# A minibinder against the small subunit of exodeoxyribonuclease 7

The binder covered a mostly helical surface of the exodeoxyribonuclease 7 small subunit from Lactobacillales, where leucine, methionine and phenylalanine side chains lay among serines, glutamines and glutamates.

Target sequence: MAVDTSKMTFEEAMEALEKIVEKLQNGNVPLEESMAAFQDGMVLSQFCSQELAQAEETMTKLVAEDGSLKDFDASDSSQSHRKEEEK

Starting binder, 93 residues: GREKIEKSIEKLLRLQAKLFEVIVRQPDFDDVFDEGFEIFRDVYGVDDDIIDDFRRAKDEYVKSGKDNEDGIKPFINFFIKFFKKLFKELRSQ

Modelled complex:
Amino acid sequence: MAVDTSKMTFEEAMEALEKIVEKLQNGNVPLEESMAAFQDGMVLSQFCSQELAQAEETMTKLVAEDGSLKDFDASDSSQSHRKEEEK
Amino acid sequence: GREKIEKSIEKLLRLQAKLFEVIVRQPDFDDVFDEGFEIFRDVYGVDDDIIDDFRRAKDEYVKSGKDNEDGIKPFINFFIKFFKKLFKELRSQ
């Protein structure tokens, strides 16, 4: 049975989704359990998307930049690389 | 504030992408492709042209040997395109 979001806050749903992703990323989850967790994750994902779209103007900016969001991950080593001045 | 909302959006999009990636990387994904598709359809209510795009992405993944990073890219691109469309529809409400 899919997770019930009717009583969840946005923050609770985000945390639940994060835990599902961590569980699946650790691997060795039986396929049936993986599919059940995926279903819960999809429901949580849709709920969080609806909450953000309803609450916010900022969604338009990030969606327009679509896919570039991971560019600001810790992998931004290119910025530290450009700072090679020995001074 | 606004900075907190932006960070939440970034985290959500990252988690969404990872969720699709980990399920597609399952060794037996080909065997449960239809079940994963049904979950996706039931949650998001996709129509037939989305279904066709999804099957095309699956064919590319199978053609790539399923263990190849390049085989995942069609799924990721499909997922990104789909969520762009979804966010546009949610915004227009």

The binder's helix 1 ran along this surface, helix 2 covered the target from Leu31 to Gln46, and helix 4 reached the region around target Ala53. All structures and binding changes here came from computational prediction, and none was measured. Each candidate was made from the baseline, the best design up to that point.

## 1. K11R

Lys11, on binder helix 1, touched target Met14 and formed a salt bridge with Glu18. For this binder, K11R was predicted to be binding-neutral, and the baseline stood. Arginine kept the positive charge and both contacts, while an added salt bridge to target Glu11 brought no evident benefit.

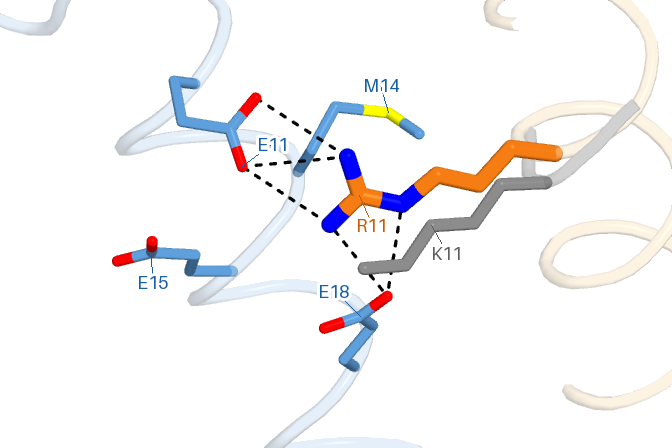
K11R, with the old binder laid onto the new pose: old side chain gray, new one orange, and target Glu11, Met14, Glu15 and Glu18 blue. The close-ups each come from a single predicted structure, whose polar contacts are dashed; the description keeps to bonds found in a majority of the models.

## 2. G36L and V43T

On binder helix 2, Gly36 grazed target Met35, and Val43 lay against Met42 and Gln46. The modelled interface after both changes was plausibly as stable as before, and neither was kept. Leu36 reached target Met35 and Phe38, whereas Thr43 made no lasting contact, so a gain may have offset a loss.

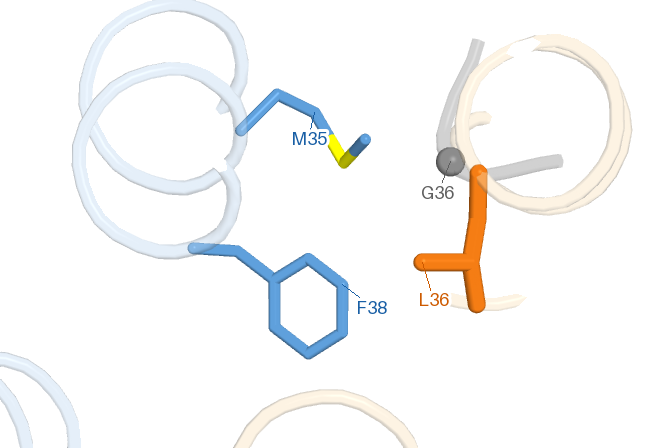
G36L beside target Met35 and Phe38, with the old binder overlaid.

## 3. L19A

Leu19, on binder helix 1, rested on target Phe38 and Gly41. L19A was flagged as probably far looser than the baseline in the prediction, and was dropped. The binder could no longer be placed reliably. Glycine leaves room on a helix surface, and alanine was presumably too short to fill it.

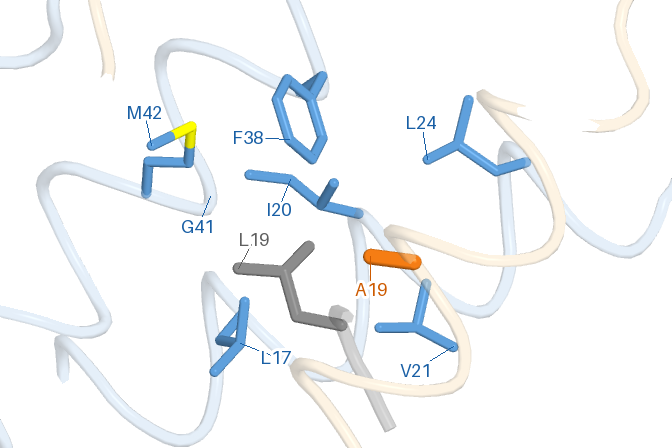
L19A among target residues including Val21, Phe38, Gly41 and Met42.

## 4. L86N

Leu86, on binder helix 4, had no consistent contact with the target. The computed call on L86N was better, and it entered the baseline. Asn86 formed a hydrogen bond with target Gln46, which leucine's side chain cannot do. That bond may have outweighed the lost contact between binder Asp28 and target Leu31.

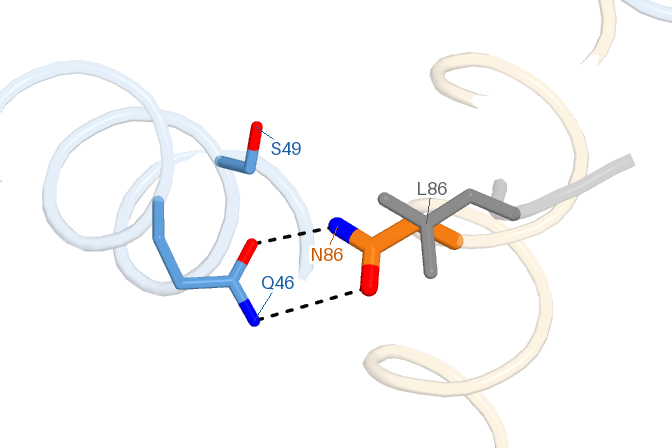
L86N beside target Gln46 and Ser49.

## 5. E3Y and L12K

On binder helix 1, Glu3 had no regular partner, while Leu12 sat against target Met14, Cys48, Ser49 and Leu52. The bottom line was poorer predicted binding, so both changes were discarded.

Tyr3 also lacked a partner. Lys12 kept leucine's neighbours and hydrogen-bonded to target Ser45 and Ser49, but the binder shifted and its Gln16 lost the bond to Ser49. Burying a charge was the likelier cause, though neither change was tested alone.

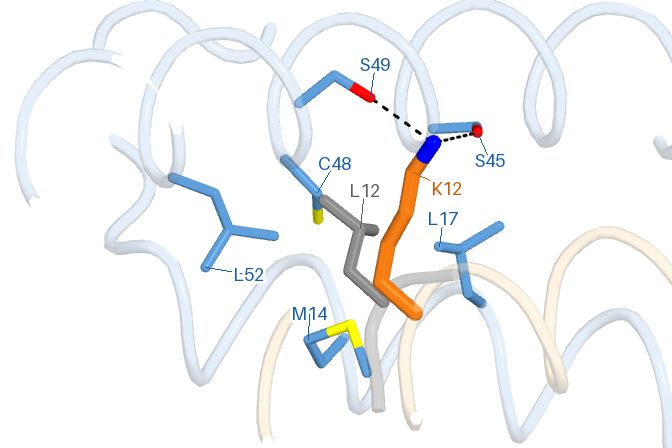
L12K among target Met14, Leu17, Ser45, Cys48, Ser49 and Leu52.

## 6. F20I

Phe20, on binder helix 1, leaned on target Phe38. For this binder, F20I was predicted to help binding, and it was carried forward. Ile20 still met Phe38, the pose moved, and binder Arg2 reached target Met59. A smaller hydrophobic side chain may have let the helices settle together more comfortably.

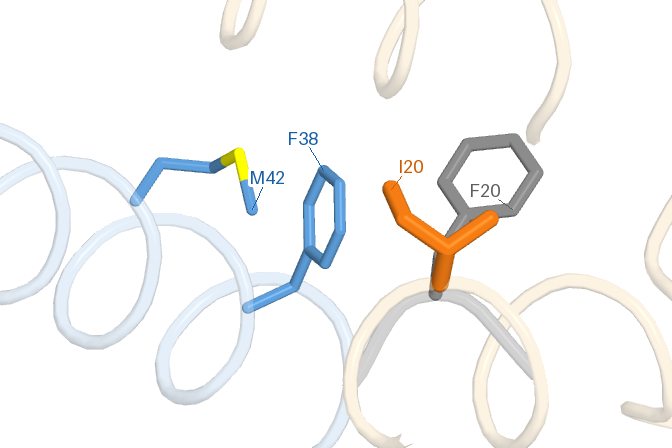
F20I beside target Phe38 and Met42, with the old binder overlaid.

## 7. L19T and V32I

Binder Leu19 now touched target Val21, Phe38, Gly41 and Met42, while Val32, on helix 2, touched Leu31 and Met35. The modelled interface after these changes was plausibly far less stable, and the baseline stayed. No dependable bound arrangement emerged. The resemblance to L19A suggested that the short, polar threonine was responsible, although a cost from V32I could not be excluded.

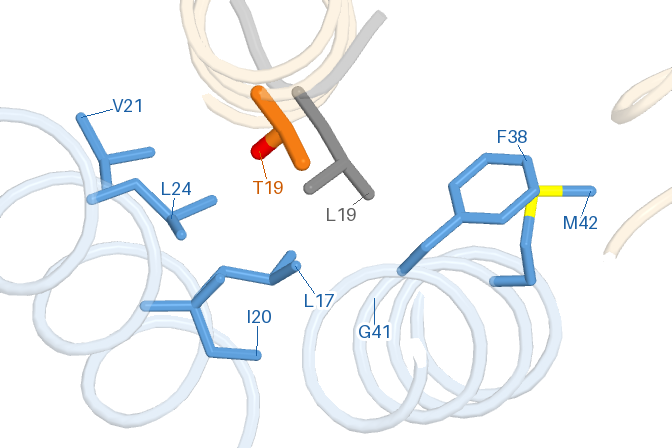
L19T among target residues including Val21, Phe38, Gly41 and Met42.

## 8. L19M and I20W

Binder Leu19 and Ile20 both met target Phe38, with Leu19 also covering Val21, Gly41 and Met42. The prediction flagged this pair of changes as probably looser than the baseline, and it was set aside.

Met19 exchanged target Val21 for Leu17, and Trp20 added Met42. Binder Arg2 and Ile23 lost touch with target Met59 and Ser34, respectively. Bulky tryptophan may have undone the benefit of isoleucine, or flexible methionine may have fitted less well than leucine.

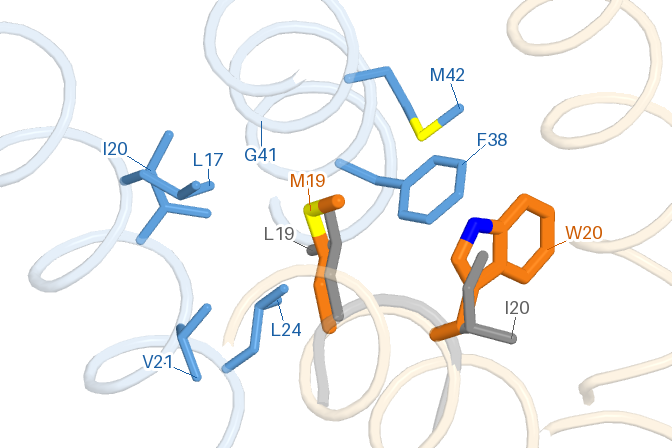
L19M and I20W near target residues including Leu17, Val21, Phe38 and Met42.

## 9. Q93T

Gln93, the binder's last residue, only brushed target Glu57. The computed call on Q93T was no difference, and it was not adopted. Thr93 made no persistent contact, and binder Arg2 left target Met59. This chain end probably contributed little.

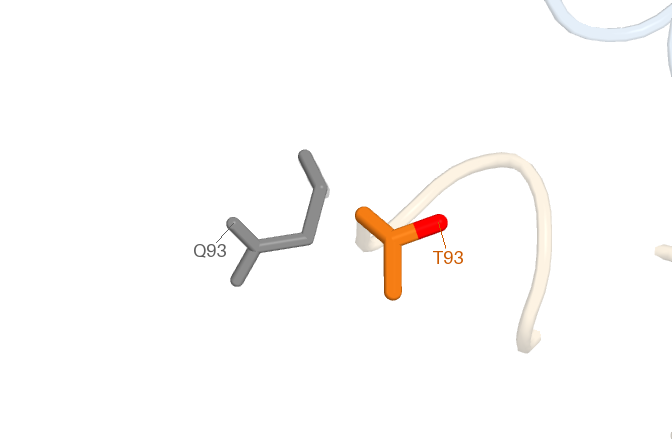
Q93T, with no target residue near enough to draw.

## 10. F40R

Phe40, on binder helix 2, made marginal contact with target Met42. F40R came down to poorer predicted binding and was rejected. Arg40 lay against Met42, but neighbouring binder Ile39 lost target Phe38 and Met42, and Arg2 lost Met59. A charged group seemingly disturbed the packing around this hydrophobic patch.

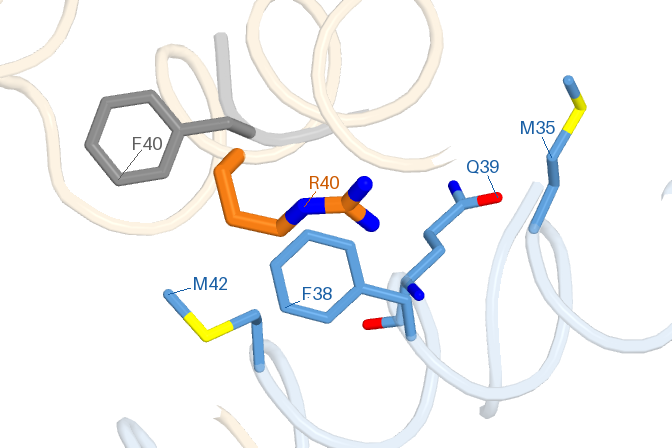
F40R near target Met35, Phe38, Gln39 and Met42.

## 11. I39D

Ile39, on binder helix 2, nestled against target Phe38, Gln39 and Met42. For this binder, I39D was predicted to hinder binding severely, so isoleucine stayed. Asp39 had no stable contact, and the binder shifted, bringing its Phe79 and Phe83 onto the target. Those contacts apparently could not compensate for placing a short, charged side chain opposite a largely nonpolar surface.

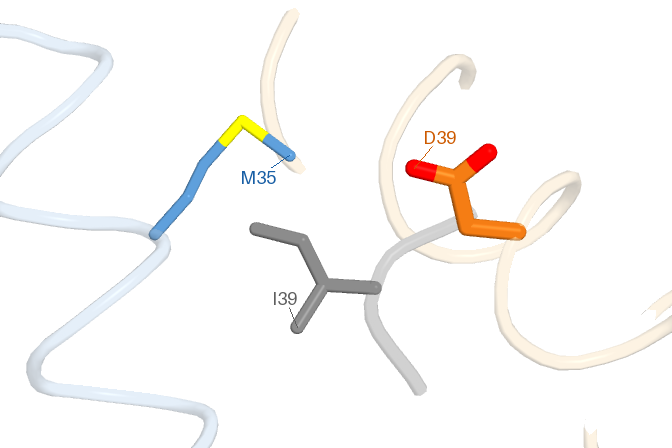
I39D near target Met35, with the old binder overlaid.

## 12. I20Q

Binder Ile20 had target Phe38 as its partner. The modelled interface after I20Q was plausibly much less stable, and the change was dropped. The binder's placement became uncertain. Since phenylalanine, isoleucine and tryptophan had all maintained contact here, glutamine's polarity was a likelier problem than its size.

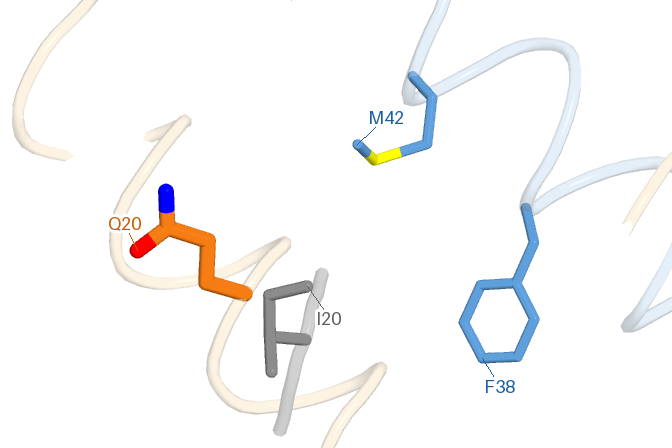
I20Q beside target Phe38 and Met42.

## 13. G1S

Gly1, at the binder's amino terminus, made no sustained target contact. G1S was flagged in the prediction as probably tighter than the baseline, and was kept. Ser1 only skimmed target Met59, which binder Arg2 ceased to touch. These contacts did not explain the gain.

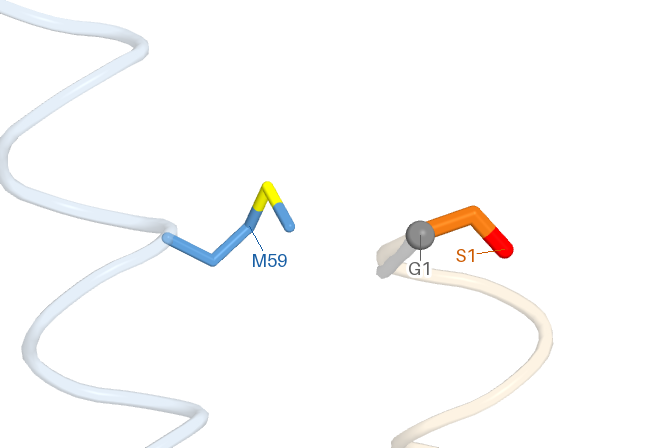
G1S beside target Met59.

## 14. V32K and F87Y

Binder Val32 touched target Leu31, while Phe87, on helix 4, lay across Ser49, Leu52, Ala53 and Glu56. The computed call on the pair was better, and both joined the baseline.

Lys32 lay along target Leu31 and Met35 and formed a salt bridge with Glu32. Tyr87 retained most of the ring's packing and hydrogen-bonded to target Glu56 and the backbone of Leu52 and Ala53. Binder Lys18 lost target Gln25. Each change added polar bonding to existing packing, so either or both could have produced the gain.

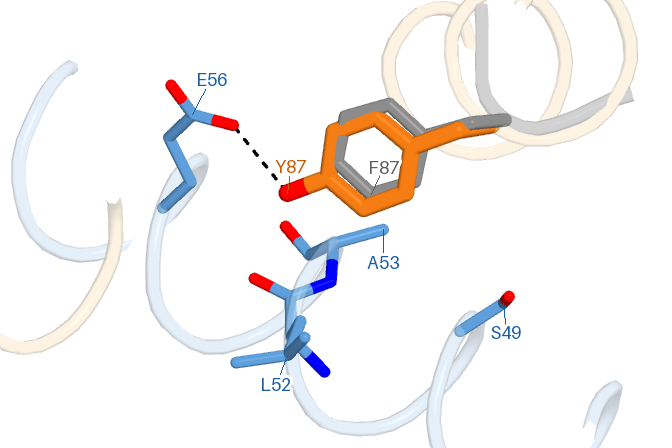
F87Y beside target Ser49, Leu52, Ala53 and Glu56.

## 15. F75A

Phe75, on binder helix 4, had no settled contact with the target. The bottom line on F75A was far poorer predicted binding, and phenylalanine was retained. Ala75 made no lasting contact either, so the interface offered no explanation. The large ring may have supported the binder's own fold.

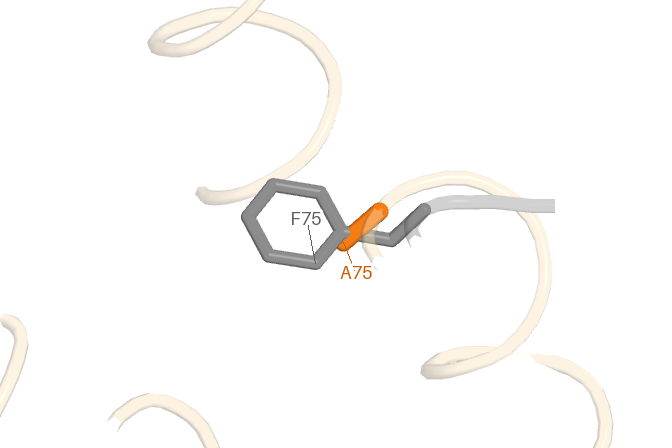
F75A, with no target residue near enough to draw.

## 16. S8L

Ser8, on binder helix 1, touched target Phe10 and Leu52. For this binder, S8L was predicted to be binding-neutral, leaving the baseline unchanged. Leu8 met the same partners, suggesting that this site tolerated extra hydrophobic bulk without rewarding it.

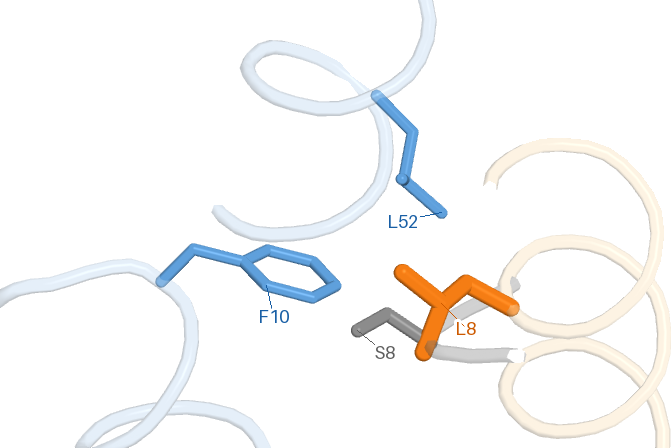
S8L beside target Phe10 and Leu52.

## The resulting design

Candidate 14 was the best overall, carrying G1S, F20I, V32K, L86N and F87Y. Its predicted binding was far better than that of the starting design, and its interface was modelled with confidence.

Final sequence: SREKIEKSIEKLLRLQAKLIEVIVRQPDFDDKFDEGFEIFRDVYGVDDDIIDDFRRAKDEYVKSGKDNEDGIKPFINFFIKFFKKNYKELRSQ

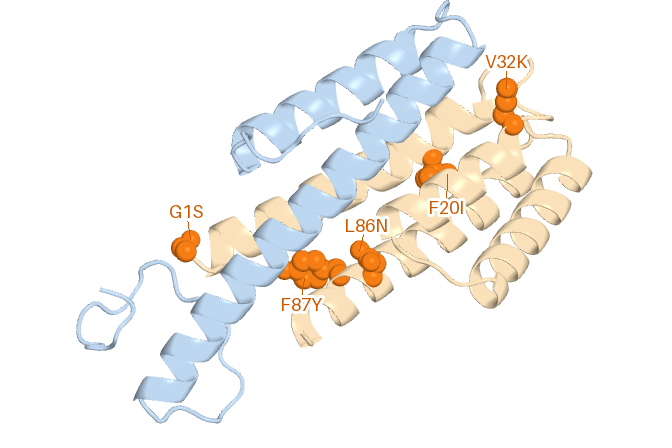
The final complex, with the target pale blue, the binder pale orange and side chains that differ from the start as orange spheres.

## What this target wants from a binder

The predictions favored a hydrophobic centre over target Phe38, Gly41 and Met42: leucine at binder position 19, compact isoleucine at 20, and nonpolar Ile39 and Phe40. Binder Leu12 extended this packing toward target Met14 and Leu52.

Around that centre, they favored polar groups with specific partners: binder Asn86 facing target Gln46 and, tested only together, Lys32 facing Glu32 and Tyr87 facing Glu56. They also preferred Ser1 and Phe75 in the binder, for reasons the contacts left open, and were indifferent to the changes tried at positions 8, 11 and 93.

The predictions argued against shrinking binder Leu19 or Phe75, making position 20 polar, or placing charge at 39 or 40. Paired changes gave weaker warnings against lysine at 12, threonine or methionine at 19, and tryptophan at 20.